# A nanobody against a Bacillus MinD family protein

The target was a MinD family ATPase domain protein from Bacillus, possibly just one domain of it. Its binding site lay mostly on β-strands, where hydrophobic and charged side chains sat side by side.

Target sequence: MGGFQLEDDIVGYFKQVERYDYIIIDLDKKFFYMEVVQLKTNITSLKISLNLDKDETIIAGNVKQYDPSRLESLIQSFKHTAQTCLEHNLRSPEELFTFWKGN

Starting nanobody (VHH), 121 residues: EVQLVESGGGLVQPGGSLRLSCAASGFDSIRYSAIGWVRRAPGKGEELVAYIIVVVSSTDYADSVKGRFTISADISKNTAYLQMNSLRVEDTAVYYCAKAVNVALGEFDHWGQGTLVTVSS

Here is the predicted structure of the unmutated complex.
Amino acid sequence: MGGFQLEDDIVGYFKQVERYDYIIIDLDKKFFYMEVVQLKTNITSLKISLNLDKDETIIAGNVKQYDPSRLESLIQSFKHTAQTCLEHNLRSPEELFTFWKGN
Amino acid sequence: EVQLVESGGGLVQPGGSLRLSCAASGFDSIRYSAIGWVRRAPGKGEELVAYIIVVVSSTDYADSVKGRFTISADISKNTAYLQMNSLRVEDTAVYYCAKAVNVALGEFDHWGQGTLVTVSS
């Protein structure tokens, strides 16, 4: 599972509510696609693609569940991840996950 | 230059079917795009009827057409389709093919000229 996880605090600990599934990493096209999945229901709540060559971001899904600033933070986090893939020549979700575990 | 050309509109009786086509040109492939169908009826605003994120074949539909319309894409032909079944008089509209920038916010950067669908007895 290649995902970013947050856990809300009760008495000093956090509970994960979402995971990020990085599904397409295409360095040749600079195209990236991820899904946000709700862990409680296993339902995909957001679908996000990036085309860094064309500076295009496609967002689909249940965007009303996210306030605009959280959505923008998710997009910027994904752009940072995509740039990391380009910089380190990570060509698959498996390579990205391995890179994160070793750093 | 990105171009989208719709075809397949016409006059059909209630309960009938039509298939709309959206031929794309001016970019390498629709694989990396989201394509939507938007309709406008006289005196009404625009309604996003369906969209497809082509690379993963992810689709969604307006409640008004769910179960009756199907969006699809054929990457080899650089073409998206809207299969419209069980047509009703209220489906009468000009249908536009559009390339999405932000589907969630209804933002499209390229539009076809539209194709008229008339559903009437």

All structures and outcomes here were computed, and none was tested experimentally. Numbering is sequential along each chain, and residues belong to the nanobody unless marked as the target's. Each mutant was built from, and compared with, the best design so far, called the incumbent.

## CDR1 and CDR3

The first mutant combined Tyr32→Phe, Val101→Arg and Ala104→Asp, and was predicted to bind more weakly than the start. In CDR1, Phe32 kept tyrosine's contacts with target Lys29 and Phe31. In CDR3, position 101 remained peripheral and Asp104 still met target Val63. A charge beside that valine may have been costly, but the contacts offered no clear explanation.

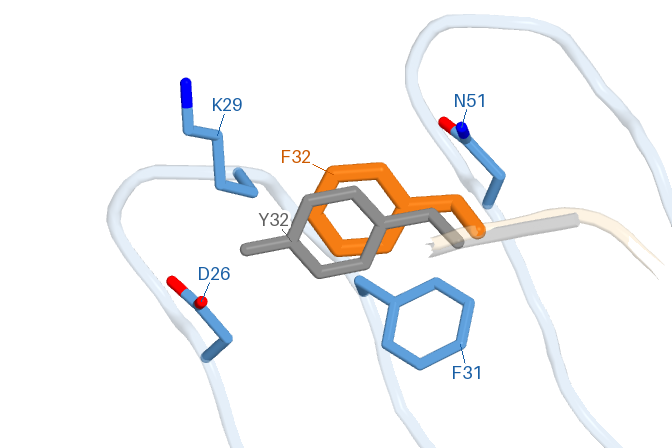
Tyr32→Phe near target Asp26, Lys29 and Phe31, with the old side chain gray, the new one orange and target residues blue. The close-ups each come from a single predicted structure, whose polar contacts are dashed; the text follows the consensus of the predictions, so the two can differ.

Our calculations indicated that Ser33→Phe, Ala100→Met and Val101→Phe disfavored complex formation. All three original residues had grazed target Ile58, and the mutant could not be placed reliably. Perhaps there was too little room for three larger side chains.

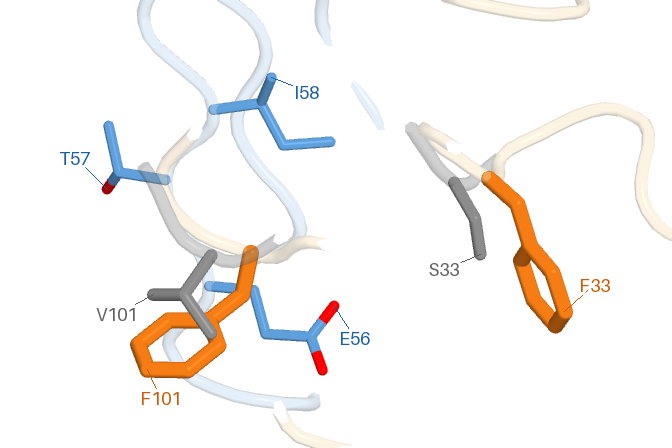
Val101→Phe and Ser33→Phe with target Glu56, Thr57 and Ile58.

For Tyr32→Trp with Asp109→Tyr, the prediction was weakened binding. Replacing Asp109 in CDR3 removed a negative charge near target Glu56, yet no convincing complex emerged. Tryptophan may have fitted poorly against target Lys29 and Phe31, although either swap could have been responsible.

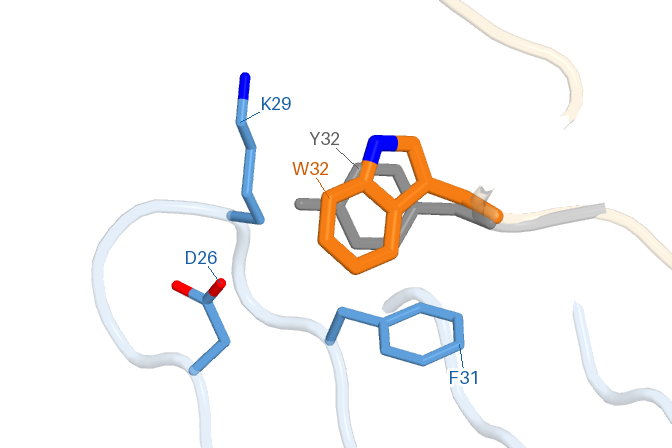
Tyr32→Trp with target Asp26, Lys29 and Phe31.

The mutant carrying Val101→Gly, Asn102→Tyr and Val103→Ile was expected to bind less tightly, so the start remained the incumbent. Val103 had made a backbone hydrogen bond with target Ile59 and rested on target Ala60. The mutant's position was uncertain, possibly because a flexible glycine loosened this stretch.

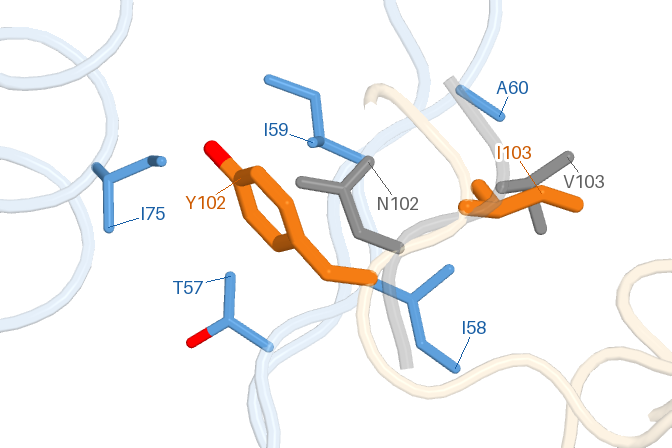
Val103→Ile and Asn102→Tyr with target Ile58, Ile59 and Ala60.

## CDR2 and the strand beside CDR3

In the calculations, Ile53→Phe, Val101→Leu and Leu105→Gly favored complex formation, and this mutant became the incumbent. In CDR2, Ile53 had contacted only target Lys47, whereas Phe53 also reached target Tyr33, Ile58 and Ala60, suggesting that the ring covered a largely nonpolar surface better. Leu101 lay against target Glu56 and bonded through its backbone to target Ile59, while position 105 made no lasting contact either way. Elsewhere, Tyr51 gained a hydrogen bond to target Lys47, and Val56 reached target Ile24.

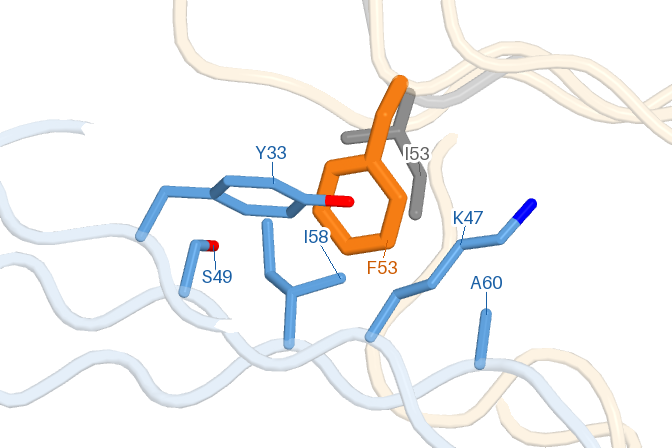
Ile53→Phe with target Tyr33, Lys47, Ser49, Ile58 and Ala60.

With Ser58→Asn, Leu101→Phe and Asn102→Pro, predicted binding fell far below the incumbent's. Ser58 had hydrogen-bonded to target Lys47, and Leu101 to the backbone of target Ile59. No dependable arrangement was found for the mutant. Proline restricts the backbone and lacks an amide hydrogen, so it may have disturbed CDR3's pairing with the target strand.

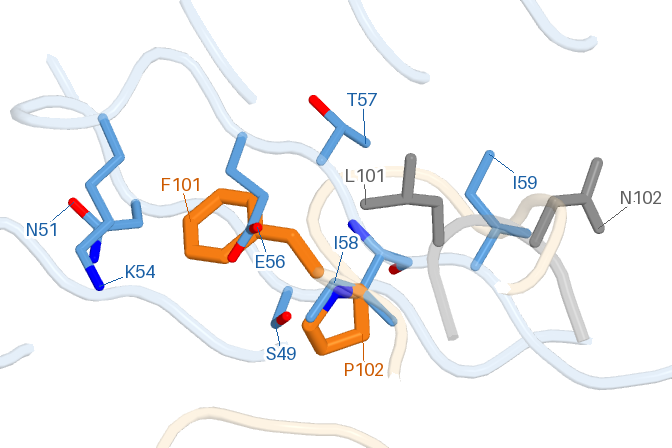
Leu101→Phe and Asn102→Pro, overlaid on the earlier design's pose, with target Glu56 through Ile59.

The Leu101→Val, Asn102→Asp and Val103→Ile mutant was predicted to bind more tightly and took over as incumbent. Val101 gave up leucine's contacts for glancing ones, and Asp102 only brushed target Ile59. Ile103, however, kept valine's contacts and added target Ile58. Ala104 gained a backbone bond to target Ile59, Ala34 met target Ile58, and Phe53 reached target Ser49. Ile103 had also appeared in a losing mutant, so the accompanying residues evidently mattered.

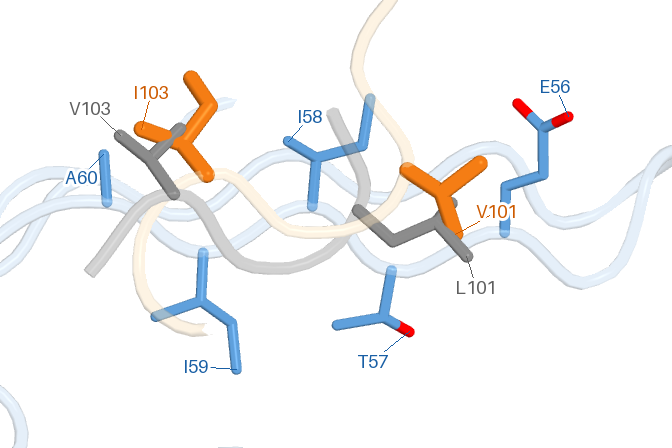
Val103→Ile and Leu101→Val with target Glu56 through Ala60.

## Polar contacts and the CDR3 loop

Our calculations indicated that Tyr32→Phe with Tyr51→Arg strongly disfavored the complex. In the incumbent, Tyr32 hydrogen-bonded to target Asp26, and Tyr51 to target Lys47. The mutant had no trustworthy pose. Phenylalanine lacks the hydroxyl for the first bond, and arginine may have been repelled by the lysine.

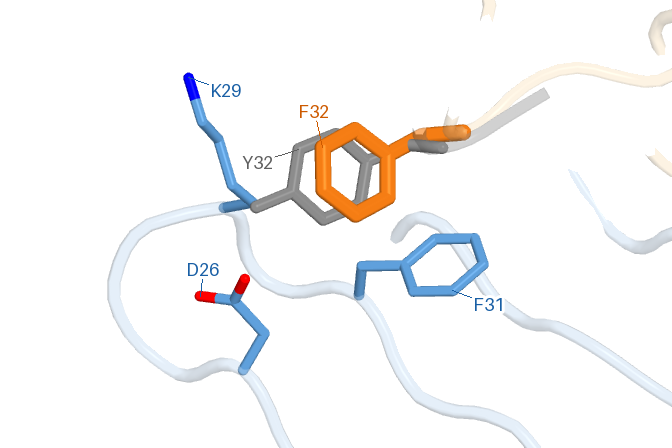
Tyr32→Phe with target Asp26, Lys29 and Phe31.

For Asp102→Ser, Ala104→Asp and Gly106→Leu, the prediction was much weaker binding. Contacts at 102 and 106 stayed faint or absent. Asp104 hydrogen-bonded to the backbone of target Gly61, but lost alanine's bond to target Ile59 and its contact with target Val63. Ile103 also left target Ile58, Phe53 left target Ser49, and Asp28 lost a salt bridge to target Lys54, suggesting a wider shift.

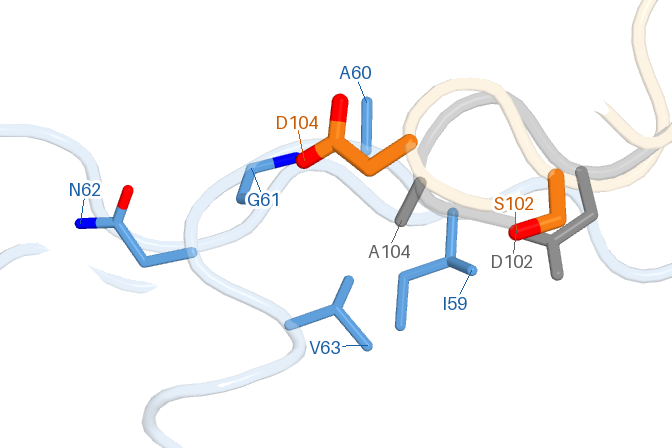
Ala104→Asp and Asp102→Ser with target Ile59, Gly61 and Val63.

The Val56→Trp and Ser58→Asp mutant was expected to bind far more weakly than the incumbent. Val56 had nestled against target Ile24 and Tyr33, while Ser58 hydrogen-bonded to target Tyr33, Glu35 and Lys47. The new complex was poorly defined. Tryptophan may have been too large, and aspartate may have repelled the glutamate.

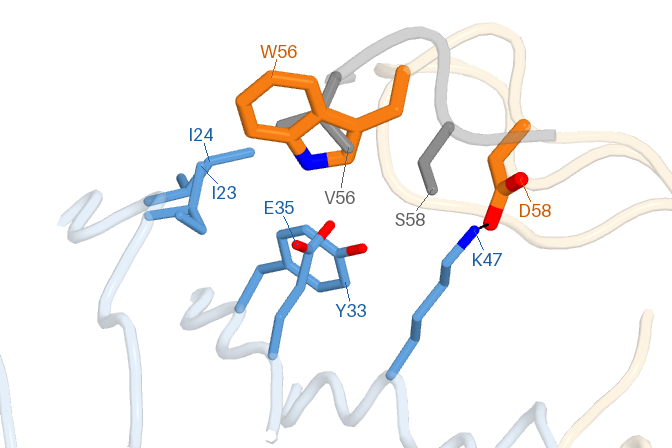
Val56→Trp and Ser58→Asp with target Ile24, Tyr33, Glu35 and Lys47.

Together, Val101→Arg, Asp102→Ile and Ala104→Asp were computed to disfavor binding heavily. Arg101 gained a backbone bond to target Ile59, and Ile102 leaned on target Val63. Position 104, though, again lost its backbone bond, and CDR1 lost contacts with target Asp26, Lys29 and Ile58. The losses apparently outweighed the local gains.

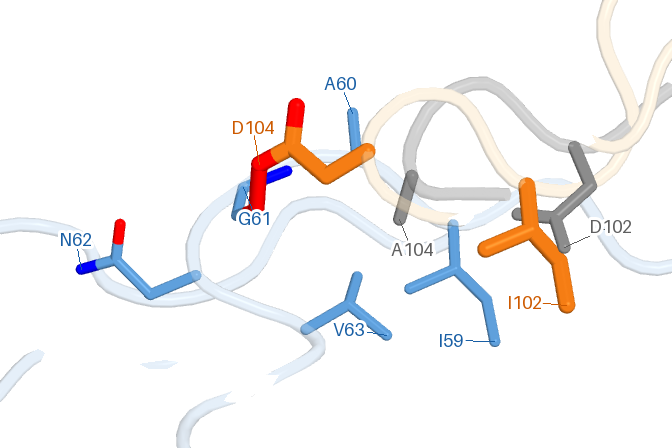
Ala104→Asp and Asp102→Ile with target Ile59, Gly61 and Val63.

With Tyr32→Arg, Tyr51→Glu and Ser58→Lys, predicted binding dropped sharply. Charges replaced three hydroxyl-bearing residues that had hydrogen-bonded to partners including target Asp26 and Lys47, and no reliable complex resulted. Offering opposite charges to those two partners was seemingly not enough.

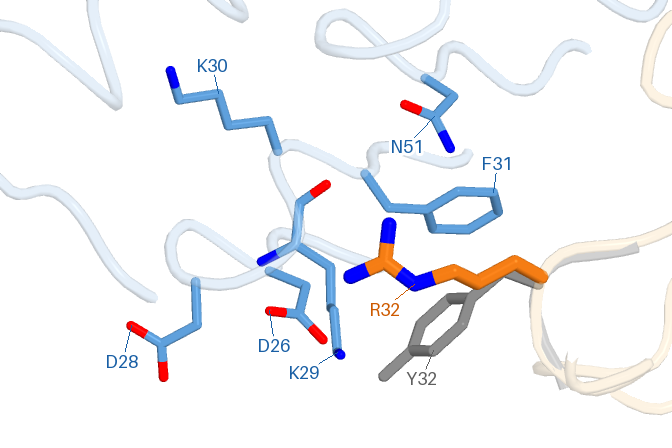
Tyr32→Arg, overlaid on the earlier design's pose, with target Asp26, Lys29 and Phe31.

The mutant with Thr59→Val, Ala100→Arg and Ala104→Asp was predicted to bind much less tightly. Thr59 had made a backbone hydrogen bond with target Lys47, Ala100 had skimmed target Ile58, and Ala104 had paired with target Ile59. With the mutant's placement unresolved, the cause stayed uncertain, although Asp104 was a recurring suspect.

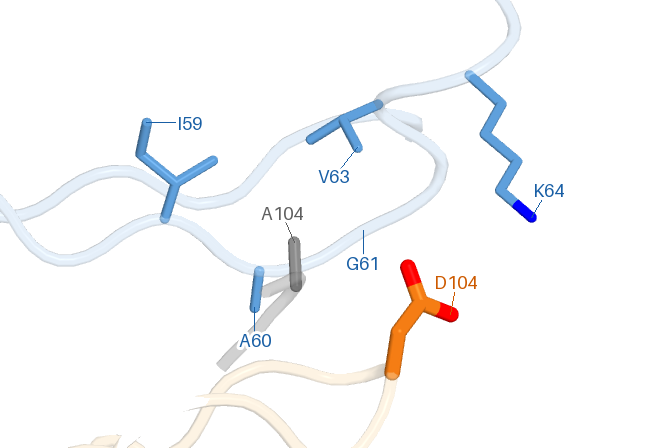
Ala104→Asp, overlaid on the earlier design's pose, with target Ile59, Gly61 and Val63.

## Around the target's aromatic residues

Our calculations indicated that Tyr32→Ala, Phe53→Thr and Ala100→Tyr strongly disfavored complex formation. These swaps removed one ring from target Lys29 and Phe31 and another from the patch around target Tyr33, while adding bulk near target Ile58. Lost packing may explain why no clear binding mode appeared.

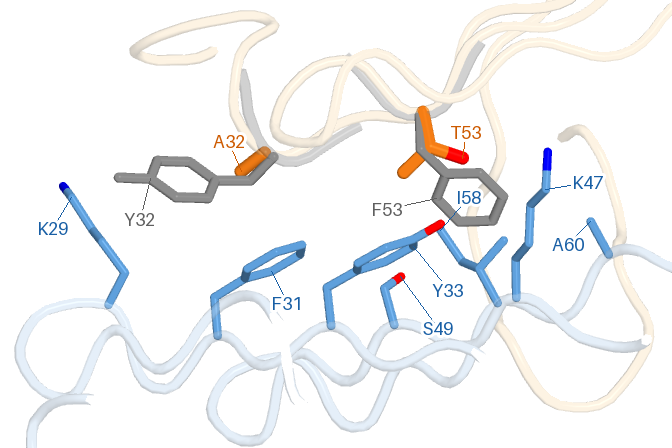
Phe53→Thr and Tyr32→Ala, overlaid on the earlier design's pose, with target Phe31, Tyr33 and Lys47.

For Tyr32→Phe, Phe53→Gln and Ala100→Asp, the prediction was greatly weakened binding. The mutant could not be positioned with confidence. It lacked the hydroxyl that had engaged target Asp26, and two polar side chains probably suited the neighborhood of target Ile58 poorly.

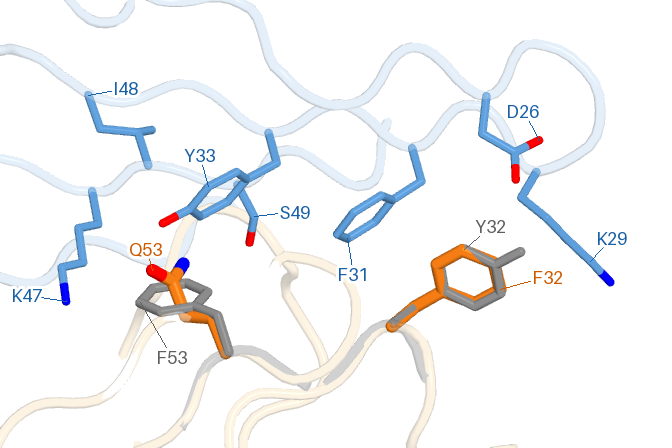
Phe53→Gln and Tyr32→Phe, overlaid on the earlier design's pose, with target Asp26, Phe31, Tyr33 and Lys47.

The Tyr32→Phe, Phe53→Met and Thr59→Ser mutant was expected to bind far more weakly than the incumbent. Phe32 kept its packing but lost the bond to target Asp26. Met53 no longer reached target Ser49 or Ala60, Ser59 lost the bond to target Lys47, and Val56 slipped off target Ile24. Even conservative swaps, taken together, thinned the interface.

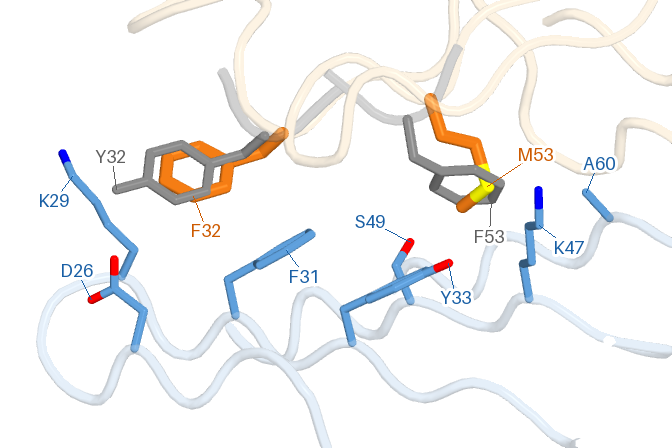
Phe53→Met and Tyr32→Phe with target Asp26, Tyr33, Ser49 and Ala60.

In the calculations, Val55→Ile with Val101→Leu favored complex formation, and both swaps were kept. Ile55 in CDR2 sat on target Ile24 and Phe31 as valine had, and position 101 still only grazed target Thr57 and Ile58. Asp109 was no longer close to target Glu56. Fuller hydrophobic packing or reduced repulsion could explain the gain, but neither swap was tested alone.

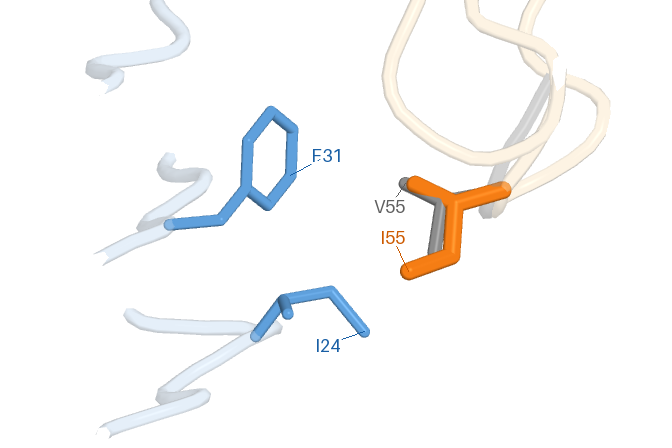
Val55→Ile with target Ile24 and Phe31.

## The interface as a whole

That mutant was the best design overall, with a confidently modelled interface and far better predicted binding than the start. It carried Ile53→Phe, Val55→Ile, Val101→Leu, Asn102→Asp, Val103→Ile and Leu105→Gly.

Final sequence: EVQLVESGGGLVQPGGSLRLSCAASGFDSIRYSAIGWVRRAPGKGEELVAYIFVIVSSTDYADSVKGRFTISADISKNTAYLQMNSLRVEDTAVYYCAKALDIAGGEFDHWGQGTLVTVSS

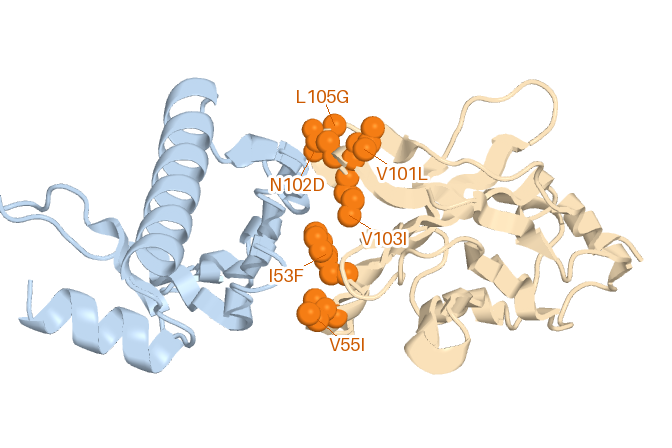
The final complex, with the target pale blue, the nanobody pale orange and side chains that differ from the start as orange spheres.

Because swaps always came in groups, the preferences of single positions remained inferences. In CDR2, the predictions favored an aromatic ring at 53 spanning target Tyr33, Lys47, Ile58 and Ala60, with branched aliphatic residues at 55 and 56 over target Ile24. In CDR3, they favored a hydrophobic Ile103 and a small Ala104, both paired with the backbone of target Ile59. Both valine and leucine at 101 appeared in improved designs.

Around this core, the favored designs kept Tyr32 bonded to target Asp26, and Tyr51, Ser58 and Thr59 bonded to target Lys47. Ala34 on target Ile58 and the salt bridge from Lys99 to target Glu56 completed the interface, though neither position was varied. The predictions argued against combinations that put aspartate at 104, enlarged Ala100, replaced Tyr32, removed the ring at 53, or placed charges at 51 and 58.